A binder to this site on nucleoside diphosphate kinase had to cover exposed hydrophobic side chains while accommodating the acidic and basic groups crowded around them. The binder here was an antibody Fv. All structures and binding changes were computed from modelled interfaces, and none was measured.

Target: MSFETTLVLIKPDAIQRNLSGKIINRIENTGLKIVGLKMIKIDKKLAKKHYQEHQEKPFFENLVDFISSSPVLAIAISGPNSIQKIRTLMGQTNPLDSPPGTIRGDYGIDLERNLIHGSANDSDALRELELFFDKKEIQNFKKSIDEWTGWTTEA

Starting Fv: VH: EVQLVESGPALVKPTQTLTLTCSFSGFSLDTDYIALSWIRQPPGKALEWLALILYYKKKDYITYSSSLKTRLTISKDTSKSQVVLTMTNMDPVDTATYYCARRYEGKTEGEDGLDLWGRGTLVTVSS VL: QPVLTQPPSASGTPGQRVTISCSGSSSNIGNGAVSWYQQVPGTAPKLLIYGNSNRPSGVPDRFSGSKSATSASLAISGLQSEDEADYYCAAGDTKSGYYDVFGGGTKLTVL

A model of the two together, with the target as the first chain:
Amino acid sequence: MSFETTLVLIKPDAIQRNLSGKIINRIENTGLKIVGLKMIKIDKKLAKKHYQEHQEKPFFENLVDFISSSPVLAIAISGPNSIQKIRTLMGQTNPLDSPPGTIRGDYGIDLERNLIHGSANDSDALRELELFFDKKEIQNFKKSIDEWTGWTTEA
Amino acid sequence: EVQLVESGPALVKPTQTLTLTCSFSGFSLDTDYIALSWIRQPPGKALEWLALILYYKKKDYITYSSSLKTRLTISKDTSKSQVVLTMTNMDPVDTATYYCARRYEGKTEGEDGLDLWGRGTLVTVSS
Amino acid sequence: QPVLTQPPSASGTPGQRVTISCSGSSSNIGNGAVSWYQQVPGTAPKLLIYGNSNRPSGVPDRFSGSKSATSASLAISGLQSEDEADYYCAAGDTKSGYYDVFGGGTKLTVL
């Protein structure tokens, strides 16, 4: 595969603040390809799997409650270096430390209300995509602009 | 100018109680997800984590190394900008440089790590 | 108690690339982020890599980190004499509840 796929969640605070359209626009402006998109309500079981690395930490239940508190948008995004490109676009975890021009720097409130999740690395992206998407929900298709955005003919 | 400074006795006798103070400046430990850890390093040997105190929603959460938990006590005095580690029943094998270090707990983002360390203080337990 | 396994030593000549491995388990490296620390002899450790592959401000880009399954790797390209130090990996462990489990350390010698 000549490209990678990452998971993005537009989190409850972004949904409740009507920021989902702005965030999707920012993602598309990178030239990356959205290959899956759905609104879901994350139940407690799925939330606990998503945050399993924190299961022994005192803030674990609050993370689970927050991500479960509203429907979210789950997005699968493909393209060259998509994992790093999305993380750069997001900004730093704390919006107060995030530069202008990042999603969190422009719109984020604080550590808990930072709008968006993006997979941290290759192994996390694989795990998280399996948690949130079935294979049939991921599309494989060409766009007219692929040659302009660094997509080559897929081998 | 963010810093941590360890202080305490350079020499302790076997069976005595060690008390170490970590003085911090330039940040607050009353910030959600901020933790302070104690780590030691015997001369010529590896780093060994001892204890952590984490602030979350107006409460402190404490975790100790399981092998040492009966000997360790950690406490925080925010008004003095200090964290104190007490270790009972010292033994010559406890001779080490003791560090305090700040941990930022990046809840979902892989930003975890000990991003600020003190210079360390050597504690020698005489035989 | 979980322990992360590192080679006790590594060496290289100036300009070479050196890698240092860190082996763990599904409850630590396989489940969470890896950090790396550089310790120049006589000084405190310094955070070198966090979140598997991220560099703090001030860390040269010749240092890079990666993770695959239950193993992590630190790579140092363009090796310089000041890189001679001890290197430690660390990760949290969900089985024990520890926030930081360290590796045994790797002494890097620049020849």

Numbering runs sequentially along each chain. Binder residues are marked HC (heavy chain) or LC (light chain), and unmarked residues belong to the target. Initially, HC Y33, HC L54 and HC Y56 gathered around F59, CDR-H3 reached the basic R87 and R104, and the LC loops lay along Q52 to K57. Each variant was compared with the parent sequence, the best design up to that point.

HC K107P + LC A33S was predicted to strengthen binding and became the parent sequence. In CDR-H3, proline kept the lysine's packing on F59 and L63 and its backbone hydrogen bond to H54, while giving up contacts with L111 and E112. A compact, uncharged ring may have suited this hydrophobic spot and stiffened the loop. LC position 33 only grazed E53 with either side chain.

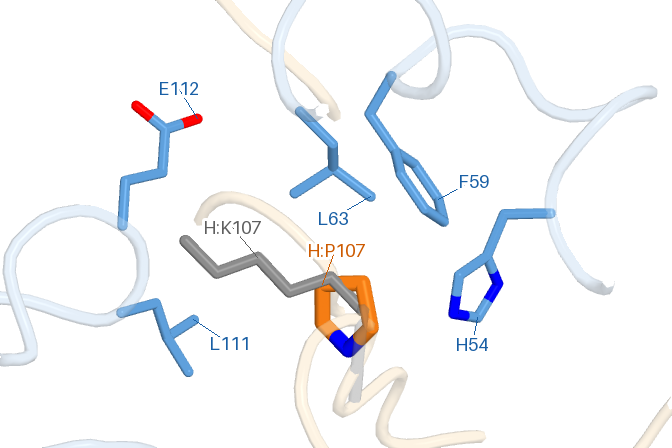
HC K107P beside H54, F59, L63, L111 and E112, with the old side chain gray, the new one orange and target residues blue. Throughout, dashed lines are the polar contacts of just the one model drawn; only those that persist from model to model count as bonds in the text.

With HC G106R + HC E109D, the modelled interface improved, and both changes were kept. Arginine packed on T93, which glycine had hardly reached. Aspartate retained the R104 salt bridge and T93 hydrogen bond, traded a hydrogen bond to H117 for a backbone one to R87, and packed on T93. The shorter acid may have seated the loop more snugly, although the two contributions could not be separated.

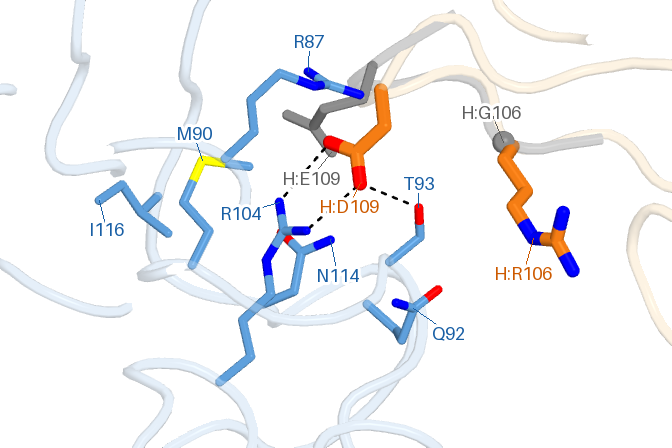
HC E109D and HC G106R with target residues including R87, T93 and R104.

HC L54W + HC Y56W + HC Y61I was predicted to destabilize the complex and was dropped. All three CDR-H2 positions still packed on P58, but HC W56 hydrogen-bonded to the P58 backbone instead of N62. Farther away, the HC E111 salt bridge to R87 disappeared, suggesting that the bulkier rings might have shifted the binder.

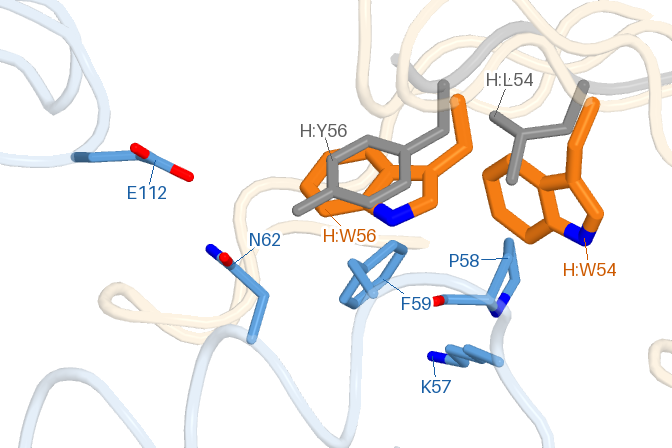
HC Y56W and HC L54W near P58, F59 and N62.

HC A35G + LC N52S + LC T94I was predicted to be advantageous and was carried forward. In CDR-L3, isoleucine packed on E53 and Q55 as threonine had, perhaps covering their methylene groups better. HC position 35 had no consistent target contact, and LC position 52 remained marginal near N121, so the contacts did little to explain the gain.

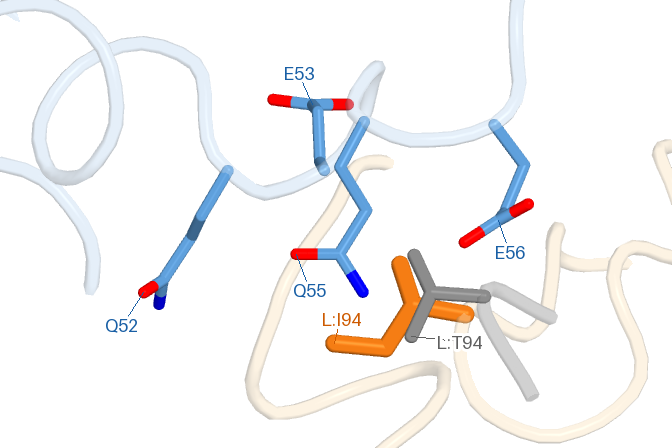
LC T94I alongside Q52, E53, Q55 and E56.

LC N31I + LC Y98E was predicted to stabilize the complex, giving a new parent sequence. The CDR-L1 isoleucine surrendered asparagine's hydrogen bond to Q52 but still packed on Q52 and E53. An exposed hydrogen bond competes with water, so nonpolar coverage may have been worth more here. LC position 98 made no lasting contact before or after.

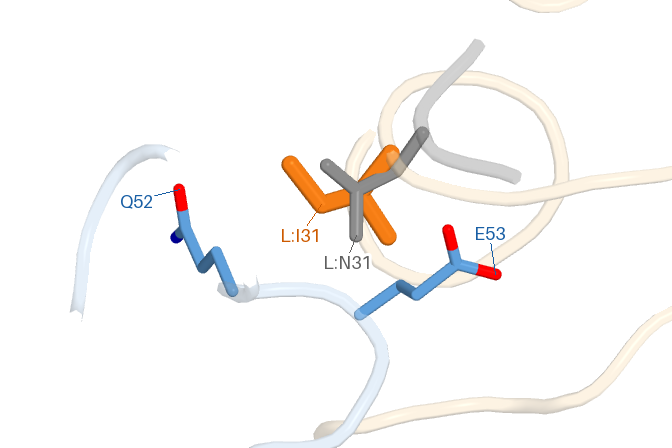
LC N31I next to Q52 and E53.

After LC I31F + LC G97I, the modelled interface deteriorated, and the pair was discarded. Phenylalanine extended its packing to Q55, while LC position 97 still only brushed E56. However, LC I94 moved from E53 toward E56, and framework residue LC K67 lost a salt bridge to D124. The added bulk may have displaced useful neighbours.

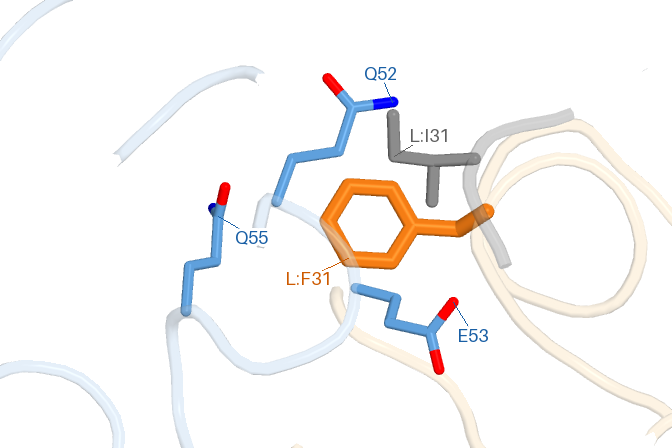
LC I31F with Q52, E53 and Q55.

HC Y104F + HC T108H + LC G32A was predicted to strengthen binding, and all three changes entered the parent sequence. Threonine had hydrogen-bonded to N114, whereas histidine packed on L63, T93 and L111 and hydrogen-bonded to E112. A polar ring plausibly suited this mixture of nonpolar surface and carboxylate. LC A32 now packed on E53, and LC S33 gained a backbone hydrogen bond to it. HC position 104 had no steady contact either way.

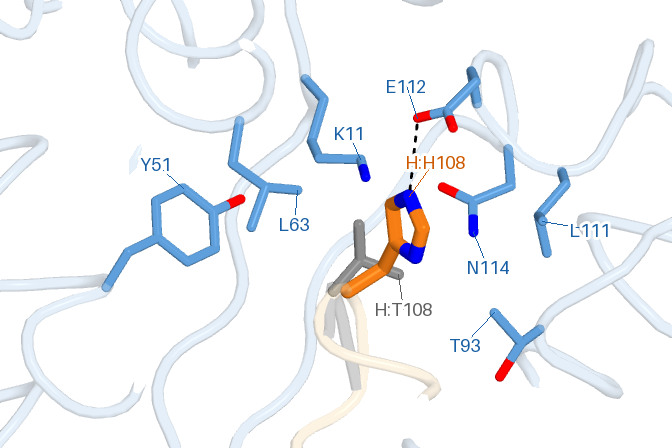
HC T108H among target residues including L63, T93, L111, E112 and N114.

HC Y33T + LC S53V + LC G97R was predicted to be damaging and was not retained. The CDR-H1 tyrosine had packed on F59, L111 and E112 and hydrogen-bonded to E112. Threonine reached only F59, and HC H108 also lost its bond to E112. These losses apparently outweighed a new salt bridge from LC R97 to E56 and the packing of LC V53 on N121.

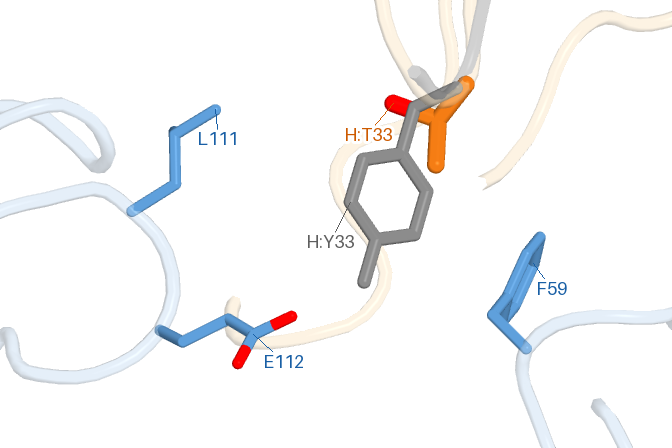
HC Y33T beside F59, L111 and E112.

HC Y33G + HC R106K + LC Y99L was predicted to weaken binding sharply, leaving the parent sequence in place. Glycine reduced the tyrosine's contacts to a faint touch on L111, and HC Y56 lost its hydrogen bond to N62. HC K106 kept T93 and added a hydrogen bond to Q92, while LC L99 still packed on K57. The missing ring at HC position 33 was therefore the likeliest cause.

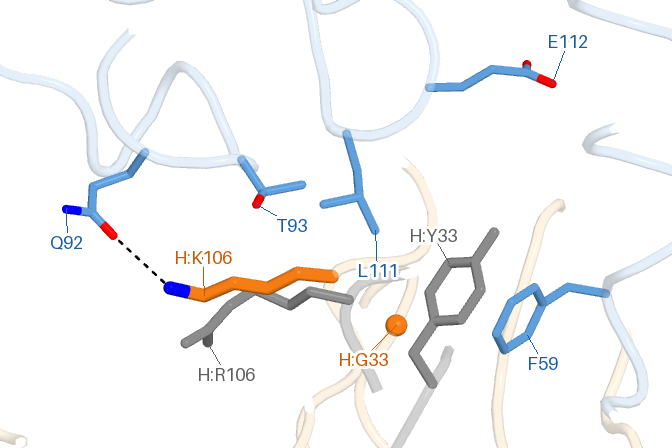
HC Y33G and HC R106K with F59, Q92, T93, L111 and E112.

The modelled interface deteriorated with HC Y33L + HC D112T, which was set aside. Threonine removed an acid that had sat unfavorably close to E53. Yet leucine packed only on F59, and neither it nor HC H108 hydrogen-bonded to E112. Hydrophobicity alone seemed a poor substitute for tyrosine's reach and hydroxyl.

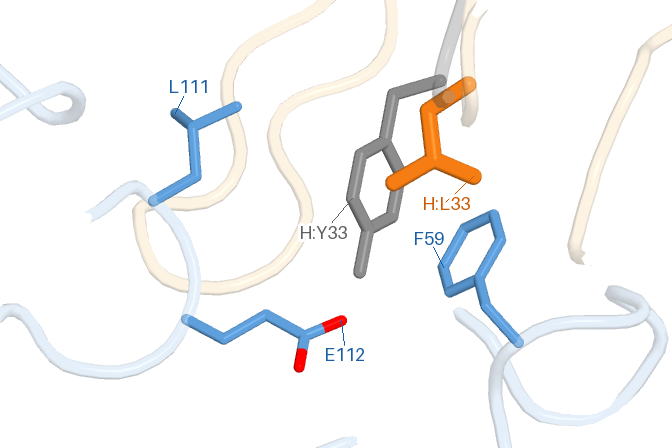
HC Y33L near F59, L111 and E112.

HC Y33M + HC D109E + LC A32S was predicted to destabilize the complex severely and was rejected. Methionine likewise held only F59. Glutamate formed salt bridges with R87 and R104 but lost aspartate's hydrogen bonds to R87 and T93, and HC H108 lost its T93 packing and E112 bond. LC S32 still packed on E53. The longer acid may have compounded the loss of tyrosine by repositioning CDR-H3.

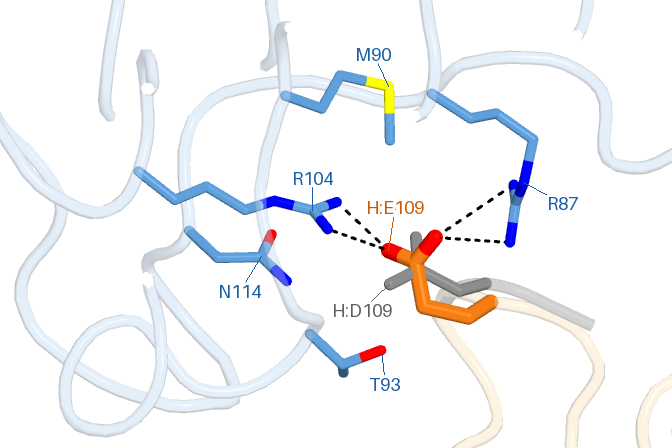
HC D109E amid R87, M90, T93, R104 and N114.

HC Y61R + HC P107G was predicted to weaken binding, so neither change was kept. Arginine preserved the packing on P58. Glycine made a backbone hydrogen bond to H54 but lost proline's packing on H54, F59 and L63. It probably left hydrophobic surface uncovered and loosened the loop.

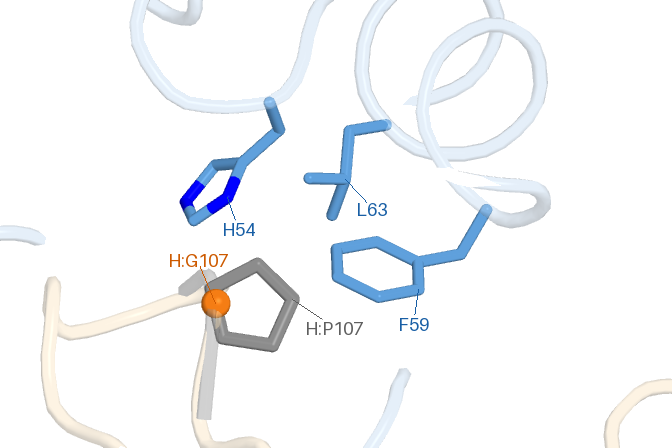
HC P107G next to H54, F59 and L63.

HC Y56L + LC S53L was predicted to be damaging and went no further. HC L56 kept F59 but lost the packing on P58 and N62 and the N62 hydrogen bond, while HC H108 again lost its bond to E112. New packing by LC L53 on N121 apparently could not compensate.

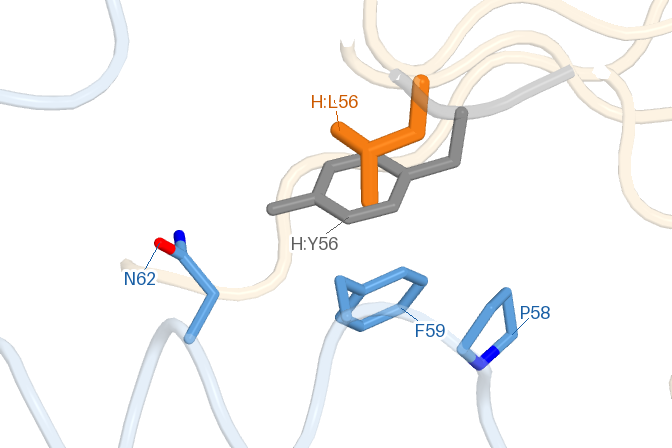
HC Y56L beside P58, F59 and N62.

For HC E105Y + HC D109S + LC S52D, the modelled interface deteriorated greatly, and the parent sequence stood. No reliable binding geometry emerged, so the new contacts were unknown. The variant removed acids that had formed salt bridges, HC E105 with K57 and HC D109 with R104, which may have cost CDR-H3 its anchoring. LC S52 had scarcely contacted N121.

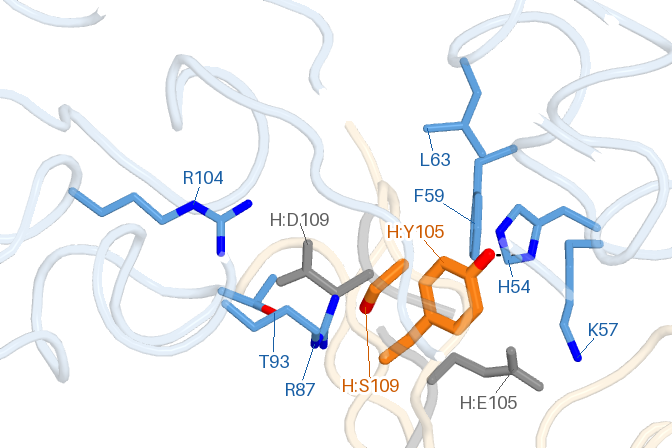
HC E105Y and HC D109S with target residues including K57, F59, R87 and R104.

HC Y56V + HC R106Y + LC I31V was predicted to weaken binding greatly and was abandoned. HC V56 touched only F59, and neighbouring HC L54 lost P58. HC Y106 added L111 to its T93 packing, while LC V31 kept Q52 and E53 but no longer reached R127. Shortening HC Y56 again seemed costly, though the accompanying changes may have contributed.

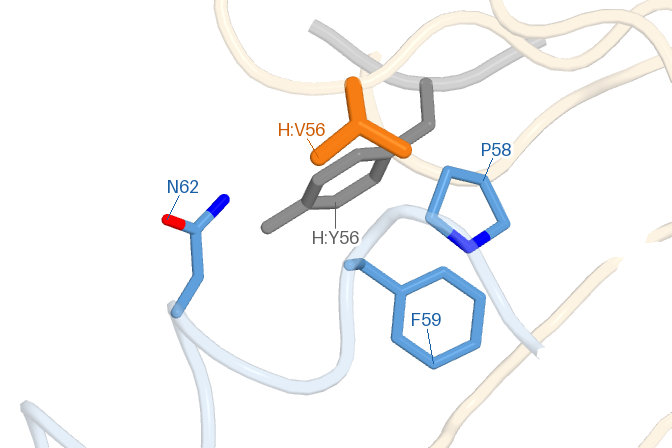
HC Y56V near P58, F59 and N62.

The best design was the one completed by HC Y104F + HC T108H + LC G32A. Its interface was modelled with confidence, and it was predicted to bind far more strongly than the starting Fv.

Final Fv: VH: EVQLVESGPALVKPTQTLTLTCSFSGFSLDTDYIGLSWIRQPPGKALEWLALILYYKKKDYITYSSSLKTRLTISKDTSKSQVVLTMTNMDPVDTATYYCARRFERPHDGEDGLDLWGRGTLVTVSS VL: QPVLTQPPSASGTPGQRVTISCSGSSSNIGIASVSWYQQVPGTAPKLLIYGSSNRPSGVPDRFSGSKSATSASLAISGLQSEDEADYYCAAGDIKSGEYDVFGGGTKLTVL

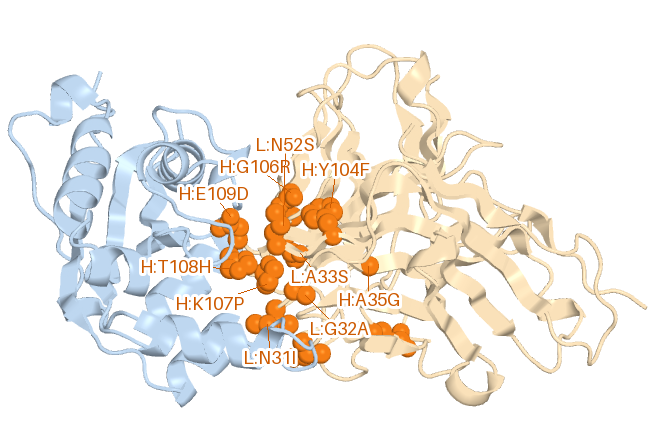
The whole final complex, with the target pale blue, the binder pale orange and side chains that differ from the start shown as orange spheres.

Because changes always came in groups, preferences at single positions remained inferences. The predictions favored covering P58, F59, L63 and L111 with rings that could also satisfy nearby polar groups: tyrosine at HC 33 and histidine at HC 108 for E112, and tyrosine at HC 56 for N62. They also favored proline at HC 107, arginine at HC 106 against T93, and acids facing basic residues, with glutamate at HC 105 for K57 and the shorter aspartate at HC 109 for R104. Along Q52 to Q55, modest aliphatic side chains fared best, namely isoleucine at LC 31 and LC 94 and alanine at LC 32. The predictions argued against replacing either key tyrosine, adding bulk in CDR-H2 or at LC 31, removing the anchoring acids together, or trading central contacts for peripheral ones at E56 and N121.